# Antibody replacements against a YdhG-like domain

The target is a YdhG-like domain-containing protein from Actinomycetes.

Target sequence: MAKFANVDDYIAALPENLREVAVALRPIVNAALPGSIEAMYHASPTWSAGEAVGKNLVCLMKAYSSYVTFALWKGQLVDDESGRLEPSAREMAHVKLRSVGDIDADLFTGWLKQARDLESIATAR

Starting antibody Fv, numbered sequentially along each chain: VH: QVQLVQSGAEVKKPGASVKVSCKASGYTYNMYIINWVRQAPGQGLEWMGWIFMYNGKTNYAQKVQGRVTMTADTSTSTAYMDLRSLRSDDTAVYYCARKDLDNDDIPMLVWGQGTTVTVSS VL: DIVMTQTPLSLSVTPGQPASISCKSSQSVEDLGGELLVYWYLQKPGQPPQLLIYKASNRLSGVPDRFSGSGSGTDFTLKISRVEAEDVGIYYCMQAASIPFTFGQGTKVEIK

Co-folded model of the target and the binder:
């Protein structure tokens, strides 16, 4: 199991079809979450809203053999009229991306902004 | 200390509805989930669903989907569970159980005292 | 739905002796970070359930150290090293890896 020091190296090491998905997804996440911390956390690229890696985690991407999982830590708590978010453990939800065509930038941006807002409200305490 | 205080016992006839309340004391912060769990006499625990108090988003167990509505009144820190078209096998103690979103480790820590609902003709 | 299967369903224990309760899940209960989302509750007579163990092996603050949880894969165990009279009740395992959250059938622990 390879460990990567940064998100650039993680993405560069992906097979081409999955790398294309990660390369397309990453700028959407960064545009939706300005000021978030992008870093490797538990062997996957993550985006944190808090002051340090792993504080108020918003989302992650994780590559598998045939798809990239895009997951939101509070994905079960955001509004998703598309029905594409599948429930995961805790309050997480995810979508599996097998190609760039599975990326819907406007939809994902909407999910990400809701999730960020939930993390901001939780942090205000 | 957060406490959950539930409404009193109810006796209903088949076909009626019941609405159980669960009031959180201690503070007004609404970043928490209220789970509803029931226990028929002499039986185990059955999760019915949850409501996120902040925005009212719900998830219901498929077994009760279509008959249950969970709502939140954030001004009074009170969750409600409304179960319709009651049957005798809905006779149970109904519990609310709270998850705080700043605690990733524990899905149901604080429990209400339970509300007995009896459905009989 | 993930089925949680407890054995035994009933346990009669001499005070001061150990007790062990097994819980098996029908599917994985791991999250993406490898945490095992299994929880152990005790329901004493006339009371709501109370949490003892979270994430398979972590004892909640205030729970006596005679209670311990363990497990891997789909197999989980609650142990009570020396059963006391106050430990009487029904023990439930629960998974929170997917909705619906599901409980085992319960294990009634009694004193002989």

Every structure and binding outcome here comes from prediction, not measurement.

## Candidate 1

The replacements are heavy phenylalanine 52 to tyrosine, heavy leucine 101 to tyrosine and light aspartate 31 to tyrosine. Initially, Phe52 touches target Leu77 and Leu118, Leu101 touches target Lys74, Leu77 and Glu91, and Asp31 forms a salt bridge with target Arg90.

Predicted affinity falls, so the starting design remains the reference, the best so far. Heavy Tyr101 hydrogen-bonds to target Glu119, but Tyr52 loses Leu118 and light Tyr31 loses the salt bridge. These losses may outweigh the gain.

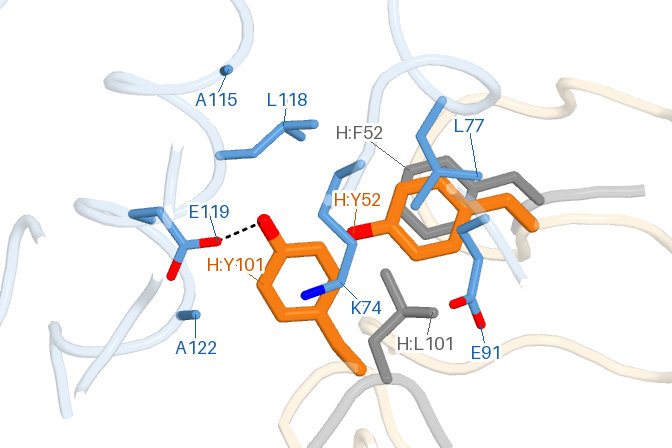
Heavy leucine 101 and phenylalanine 52 to tyrosine near target Leu77, Leu118 and Glu119, with old side chains gray, new ones orange and target residues blue. Here and below, any dashes link polar atoms that lie close in one sampled model; the text follows the consensus of the predictions, so the two can differ.

## Candidate 2

Heavy leucine 101 goes to arginine, light aspartate 31 to methionine and light leucine 32 to alanine. The first two start with the contacts described above, while Leu32 rests on target Leu60 and Met92.

Predicted affinity is far lower. No reliable binding arrangement emerges, so contacts cannot explain the result.

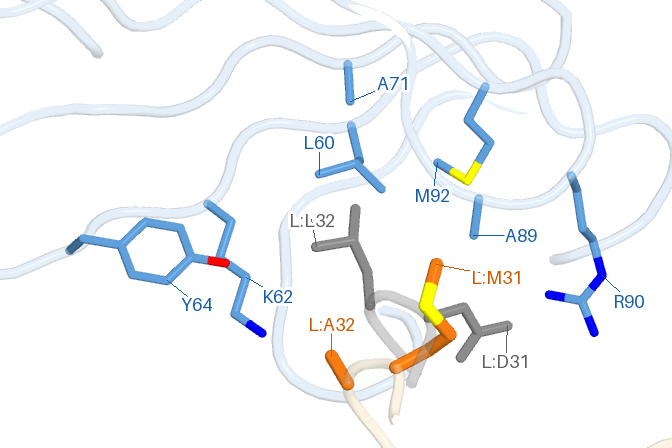
Light leucine 32 to alanine and aspartate 31 to methionine, overlaid on the reference pose near target Leu60, Arg90 and Met92.

## Candidate 3

This candidate changes light alanine 96 to serine and light phenylalanine 101 to tyrosine. Ala96 grazes target Ala89 and Arg90, and Phe101 has no consistent contact.

Predicted affinity rises, making this the reference. Both new residues hydrogen-bond to the backbone of target Arg90, Ser96 through its own backbone. Together they may anchor that loop.

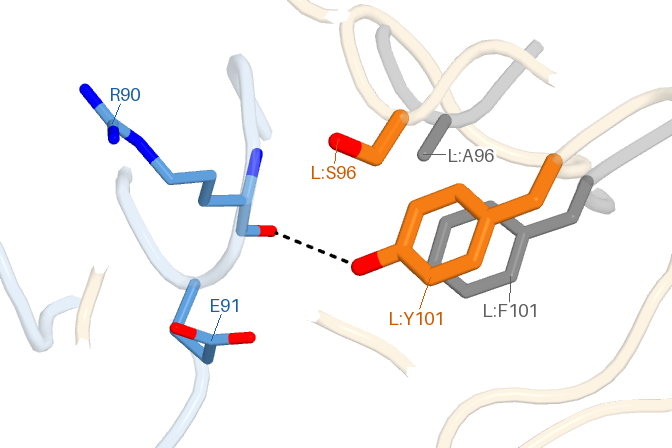
Light alanine 96 to serine and phenylalanine 101 to tyrosine, beside target Arg90 and Glu91.

## Candidate 4

Heavy tyrosine 29 goes to serine, light leucine 37 to aspartate and light serine 96 back to alanine. Tyr29 hydrogen-bonds to the backbone of target Ala122, while the other two contact target Arg90.

The combination is predicted to be helpful and becomes the reference. Light Asp37 pairs with Arg90, and heavy Lys57 with target Asp79. These salt bridges may outweigh the hydrogen bonds lost at heavy position 29 and light Tyr101. Light Ala96 keeps the backbone bond, which therefore does not require serine.

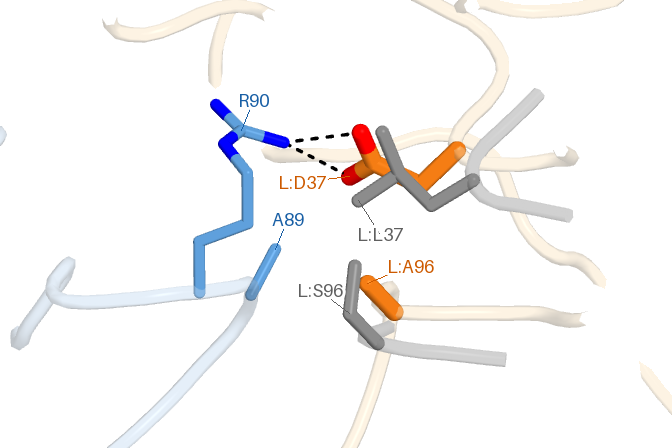
Light leucine 37 to aspartate and serine 96 to alanine, beside target Ala89 and Arg90.

## Candidate 5

The replacements are heavy leucine 101 to tyrosine and light aspartate 31 to tryptophan. Leu101 lies against target Lys74 and Leu77, and Asp31 pairs with target Arg90.

Predicted affinity is lower. Heavy Tyr101 again reaches target Glu119, and light Trp31 covers target Ser88, Ala89 and Met92. Extra aromatic surface may not compensate for the missing charge pair.

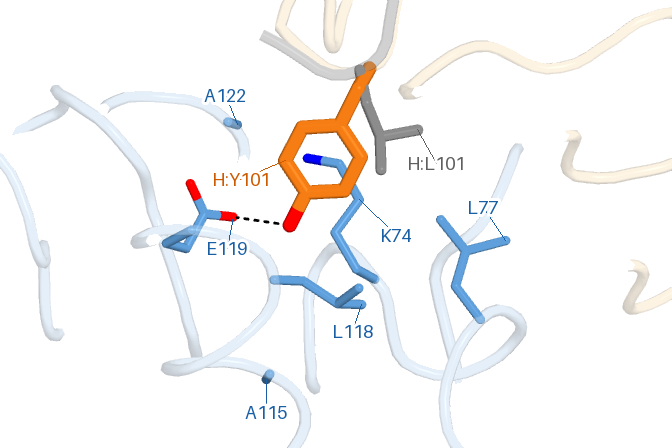
Heavy leucine 101 to tyrosine, near target Lys74, Leu77 and Glu119.

## Candidate 6

Heavy isoleucine 33 goes to asparagine, heavy proline 107 to isoleucine and light tyrosine 101 to phenylalanine. Ile33 touches target Leu77 and Glu91, Pro107 has no stable partner, and Tyr101 touches target Arg90.

Predicted affinity falls sharply. Heavy Ile107 and light Phe101 both meet Arg90. Heavy Asn33 hydrogen-bonds to Glu91 but leaves Leu77, and heavy Lys57 loses its salt bridge. Reduced hydrophobic packing plausibly contributes.

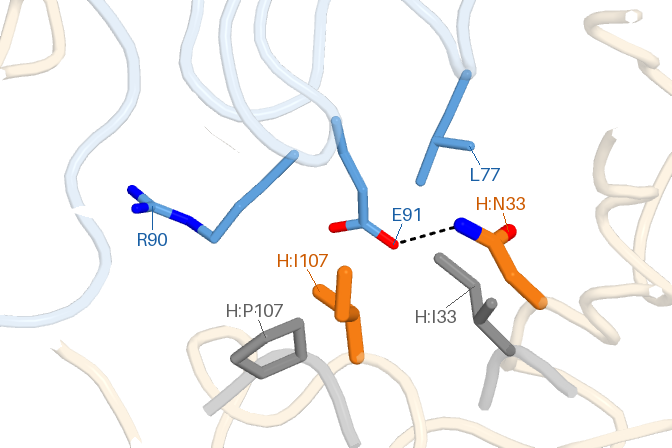
Heavy isoleucine 33 to asparagine and proline 107 to isoleucine, near target Leu77, Arg90 and Glu91.

## Candidate 7

This candidate takes heavy phenylalanine 52 to leucine, heavy leucine 101 to threonine and light tyrosine 39 to phenylalanine. The heavy residues both touch target Leu77, and Tyr39 brushes target Arg90.

The set is predicted to be very harmful. Leu52 misses target Leu118, Thr101 trades its packing for a backbone hydrogen bond to target Lys74, and Phe39 makes no lasting contact. The smaller side chains probably cover the hydrophobic patch poorly.

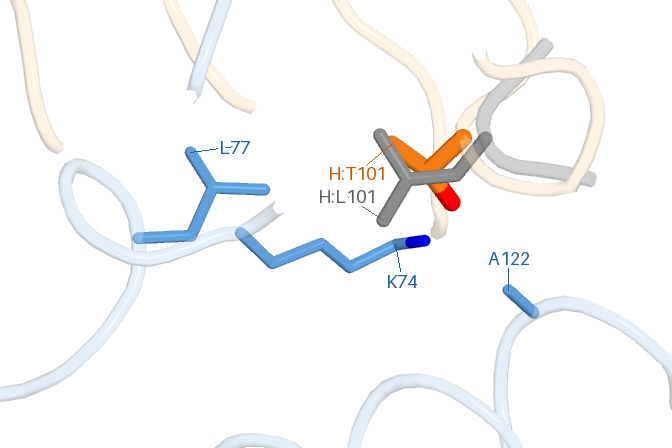
Heavy leucine 101 to threonine, near target Lys74, Leu77 and Ala122.

## Candidate 8

In the heavy chain, tryptophan 50 goes to proline, phenylalanine 52 to arginine and leucine 101 to isoleucine. All three touch target Leu77, and Trp50 also meets target Gln76.

Predicted affinity falls. Ile101 preserves leucine's contacts, and Arg52 bonds to target Gln76 and Glu91, but Pro50 loses touch with the target. The new polar interactions seem a poor exchange for the aromatic rings.

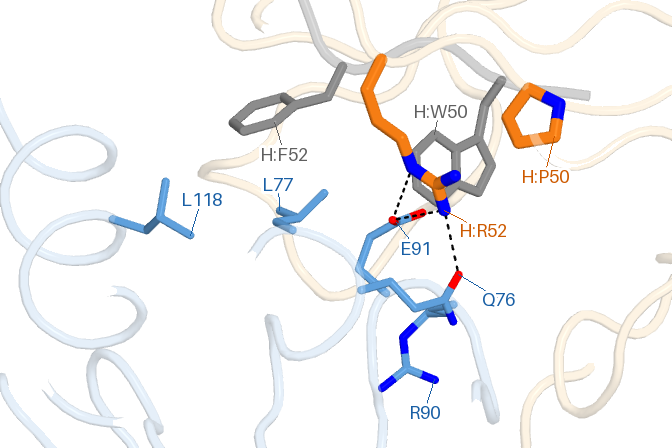
Heavy phenylalanine 52 to arginine and tryptophan 50 to proline, near target Gln76, Leu77 and Glu91.

## Candidate 9

The replacements are heavy aspartate 104 to glutamate and light leucine 32 to tyrosine. Asp104 bonds to target Lys74 and Arg90, and Leu32 now touches target Thr69 and His94.

Predicted affinity is lower, although Tyr32 packs more widely and hydrogen-bonds to His94. Glu104 keeps aspartate's bonds but approaches the likewise negative target Glu91. The contacts offer no clear cause.

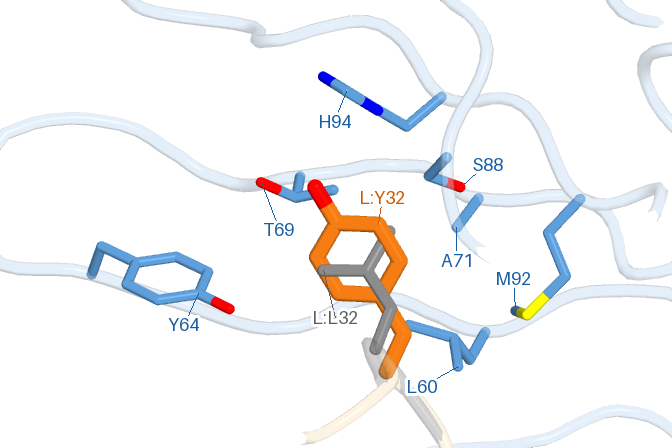
Light leucine 32 to tyrosine, among target Leu60, Tyr64, Met92 and His94.

## Candidate 10

Heavy methionine 31 goes to valine, light leucine 32 to tyrosine and light tyrosine 101 to glutamate. Met31 covers target Leu118, Ile121 and Ala122, Leu32 meets target Thr69 and His94, and Tyr101 meets target Arg90.

Predicted affinity falls steeply. Tyr32 again adds contacts, but Val31 loses Leu118, Glu101 disengages, and heavy Asp104 loses its bridge to target Lys74. These losses may add up.

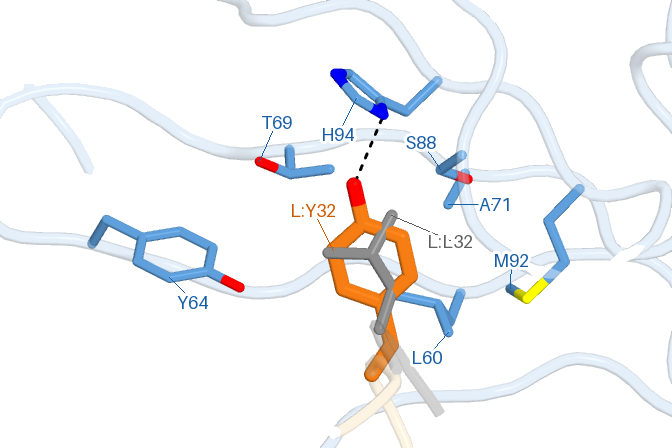
Light leucine 32 to tyrosine, near target Thr69, Ala71, Met92 and His94.

## Candidate 11

Here heavy aspartate 102 goes to arginine and heavy aspartate 104 to glutamate. Asp102 touches target Ala122, while Asp104 bonds to target Lys74 and Arg90.

The pair is predicted to be harmless, with no clear gain, and the reference stays. Those contacts survive, perhaps explaining the tolerance, though Arg102 nears the positive target Arg125. This hints that light Tyr32 is the liability in candidate 9.

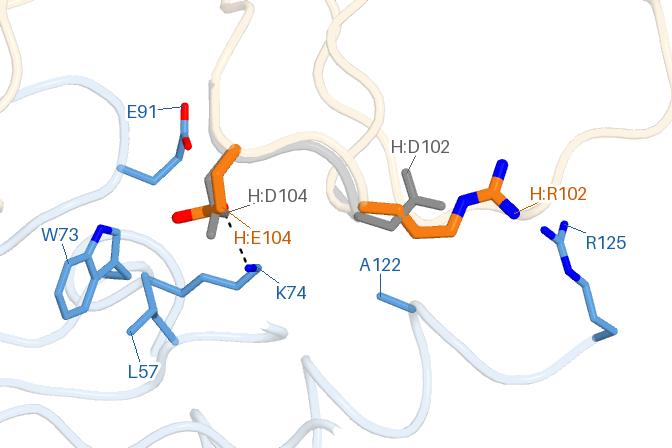
Heavy aspartate 104 to glutamate and aspartate 102 to arginine, near target Lys74, Glu91 and Arg125.

## Candidate 12

In the light chain, glycine 33 goes to isoleucine, aspartate 37 to valine and alanine 96 to serine. Gly33 only skims target His42, Leu60, Trp73 and Met92, while Asp37 and Ala96 bond to target Arg90.

Predicted affinity is higher, and this becomes the reference. Light Ile33 settles against His42 and Trp73, its backbone hydrogen-bonding to His42, and heavy Asp104 also engages Trp73. Val37 touches Arg90, and Ser96 retains the backbone bond. Covering the aromatic surface likely offsets the lost salt bridges of light Asp37 and heavy Lys57.

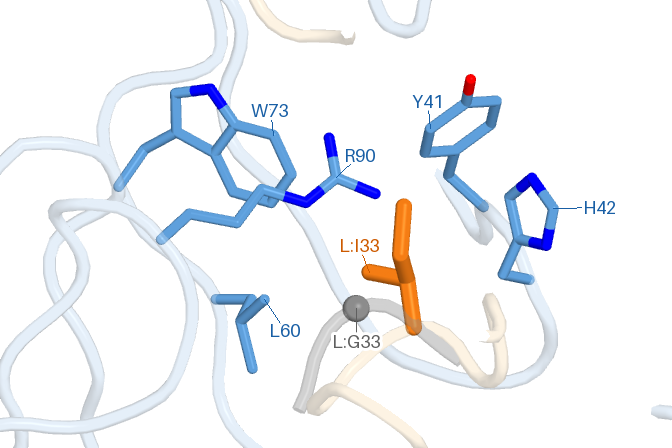
Light glycine 33 to isoleucine, beside target His42 and Trp73.

## Candidate 13

The replacements are heavy lysine 99 to histidine, heavy aspartate 102 to tyrosine and light alanine 97 to leucine. Lys99 pairs with target Glu91, Asp102 grazes target Ala122, and Ala97 shares a backbone hydrogen bond with target Ala89.

Predicted affinity is much lower. Tyr102 and Leu97 add packing, but the usually neutral histidine offers Glu91 only a hydrogen bond, and heavy Asp104 loses its bonds to target Lys74 and Arg90. Weaker charge pairing is a plausible cause.

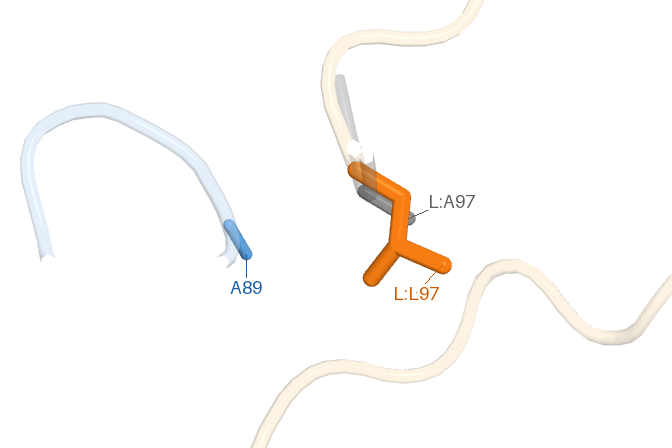
Light alanine 97 to leucine, beside target Ala89.

## Candidate 14

Heavy isoleucine 33 goes to asparagine, light isoleucine 33 to alanine and light valine 37 to aspartate. On the target, the first touches Leu77 and Glu91, the second His42 and Trp73, and the third Arg90.

The combination is predicted to be harmful. Light Asp37 regains its salt bridge and heavy Asn33 bonds to Glu91, but Asn33 misses Leu77 and light Ala33 scarcely reaches the rings. Lost nonpolar contact probably dominates.

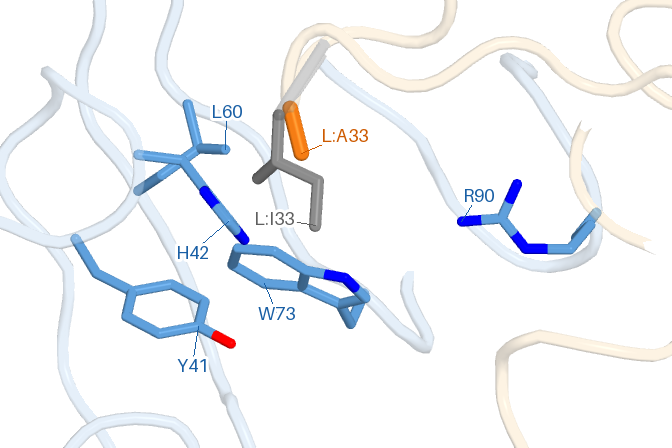
Light isoleucine 33 to alanine, beside target His42 and Trp73.

## Candidate 15

This candidate changes heavy tryptophan 50 and leucine 101 to glutamine, and light serine 96 to tyrosine. Both heavy residues rest on target Leu77, and Ser96 bonds to the backbone of target Arg90.

Predicted affinity falls. Tyr96 keeps that bond and adds one to target Glu91, but neither glutamine holds a contact. Polar amides appear ill suited to Leu77's surroundings.

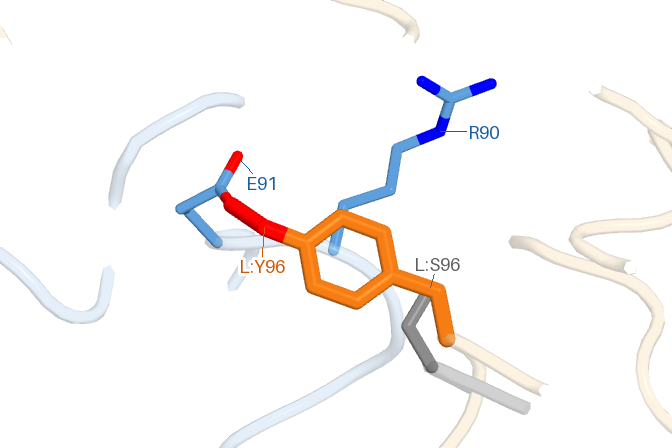
Light serine 96 to tyrosine, beside target Arg90 and Glu91.

## Candidate 16

Heavy methionine 31 goes to isoleucine and light serine 96 to arginine. Met31 spans target Leu118, Ile121 and Ala122, and Ser96 holds the backbone of target Arg90.

Predicted affinity is about unchanged, and the reference stands. Heavy Ile31 touches only Ile121, while Arg96 keeps the backbone bond and pairs with target Glu91. That bridge may balance the reduced packing and repulsion from Arg90.

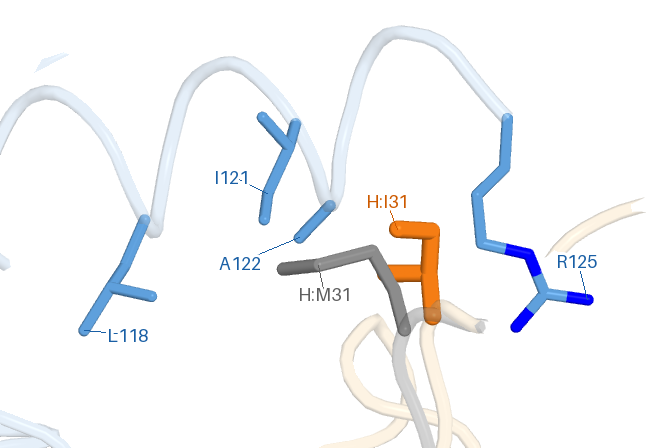
Heavy methionine 31 to isoleucine, near target Leu118, Ile121 and Ala122.

## What the predictions favor

Candidate 12 is the best design, with far higher predicted affinity than the start. It carries forward heavy Ser29 and light Ile33, Val37, Ser96 and Tyr101.

Final sequence: VH: QVQLVQSGAEVKKPGASVKVSCKASGYTSNMYIINWVRQAPGQGLEWMGWIFMYNGKTNYAQKVQGRVTMTADTSTSTAYMDLRSLRSDDTAVYYCARKDLDNDDIPMLVWGQGTTVTVSS VL: DIVMTQTPLSLSVTPGQPASISCKSSQSVEDLIGELVVYWYLQKPGQPPQLLIYKASNRLSGVPDRFSGSGSGTDFTLKISRVEAEDVGIYYCMQSASIPYTFGQGTKVEIK

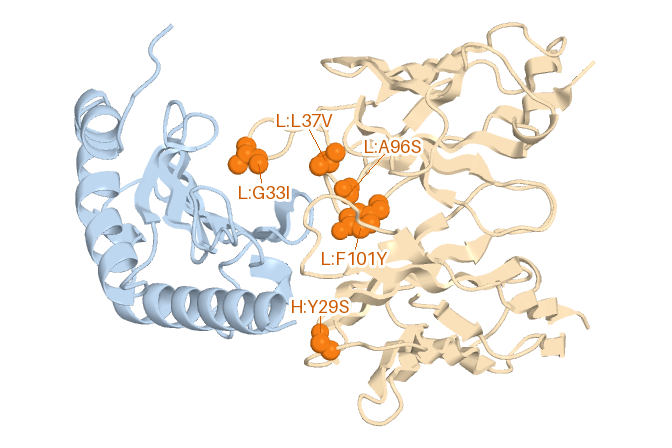
The final complex, with the target pale blue, the binder pale orange and side chains that differ from the start as orange spheres.

Because the replacements come in groups, individual preferences are inferences. Around target Leu77 and Leu118, the predictions favor hydrophobic cover: aromatic heavy Trp50 and Phe52, with aliphatic heavy Ile33 and Leu101. Target His42 and Trp73 appear to suit a branched nonpolar residue such as light Ile33.

They also favor complementary charges: light Asp31 for target Arg90, heavy Lys99 for target Glu91, and an acid at heavy position 104 for target Lys74. Light positions 96 and 97 hold target Arg90 and Ala89 through backbone bonds that survive different side chains.

The predictions argue against polar or shortened replacements around target Leu77, tyrosine at light position 32, and giving up light Asp31's charge for added bulk.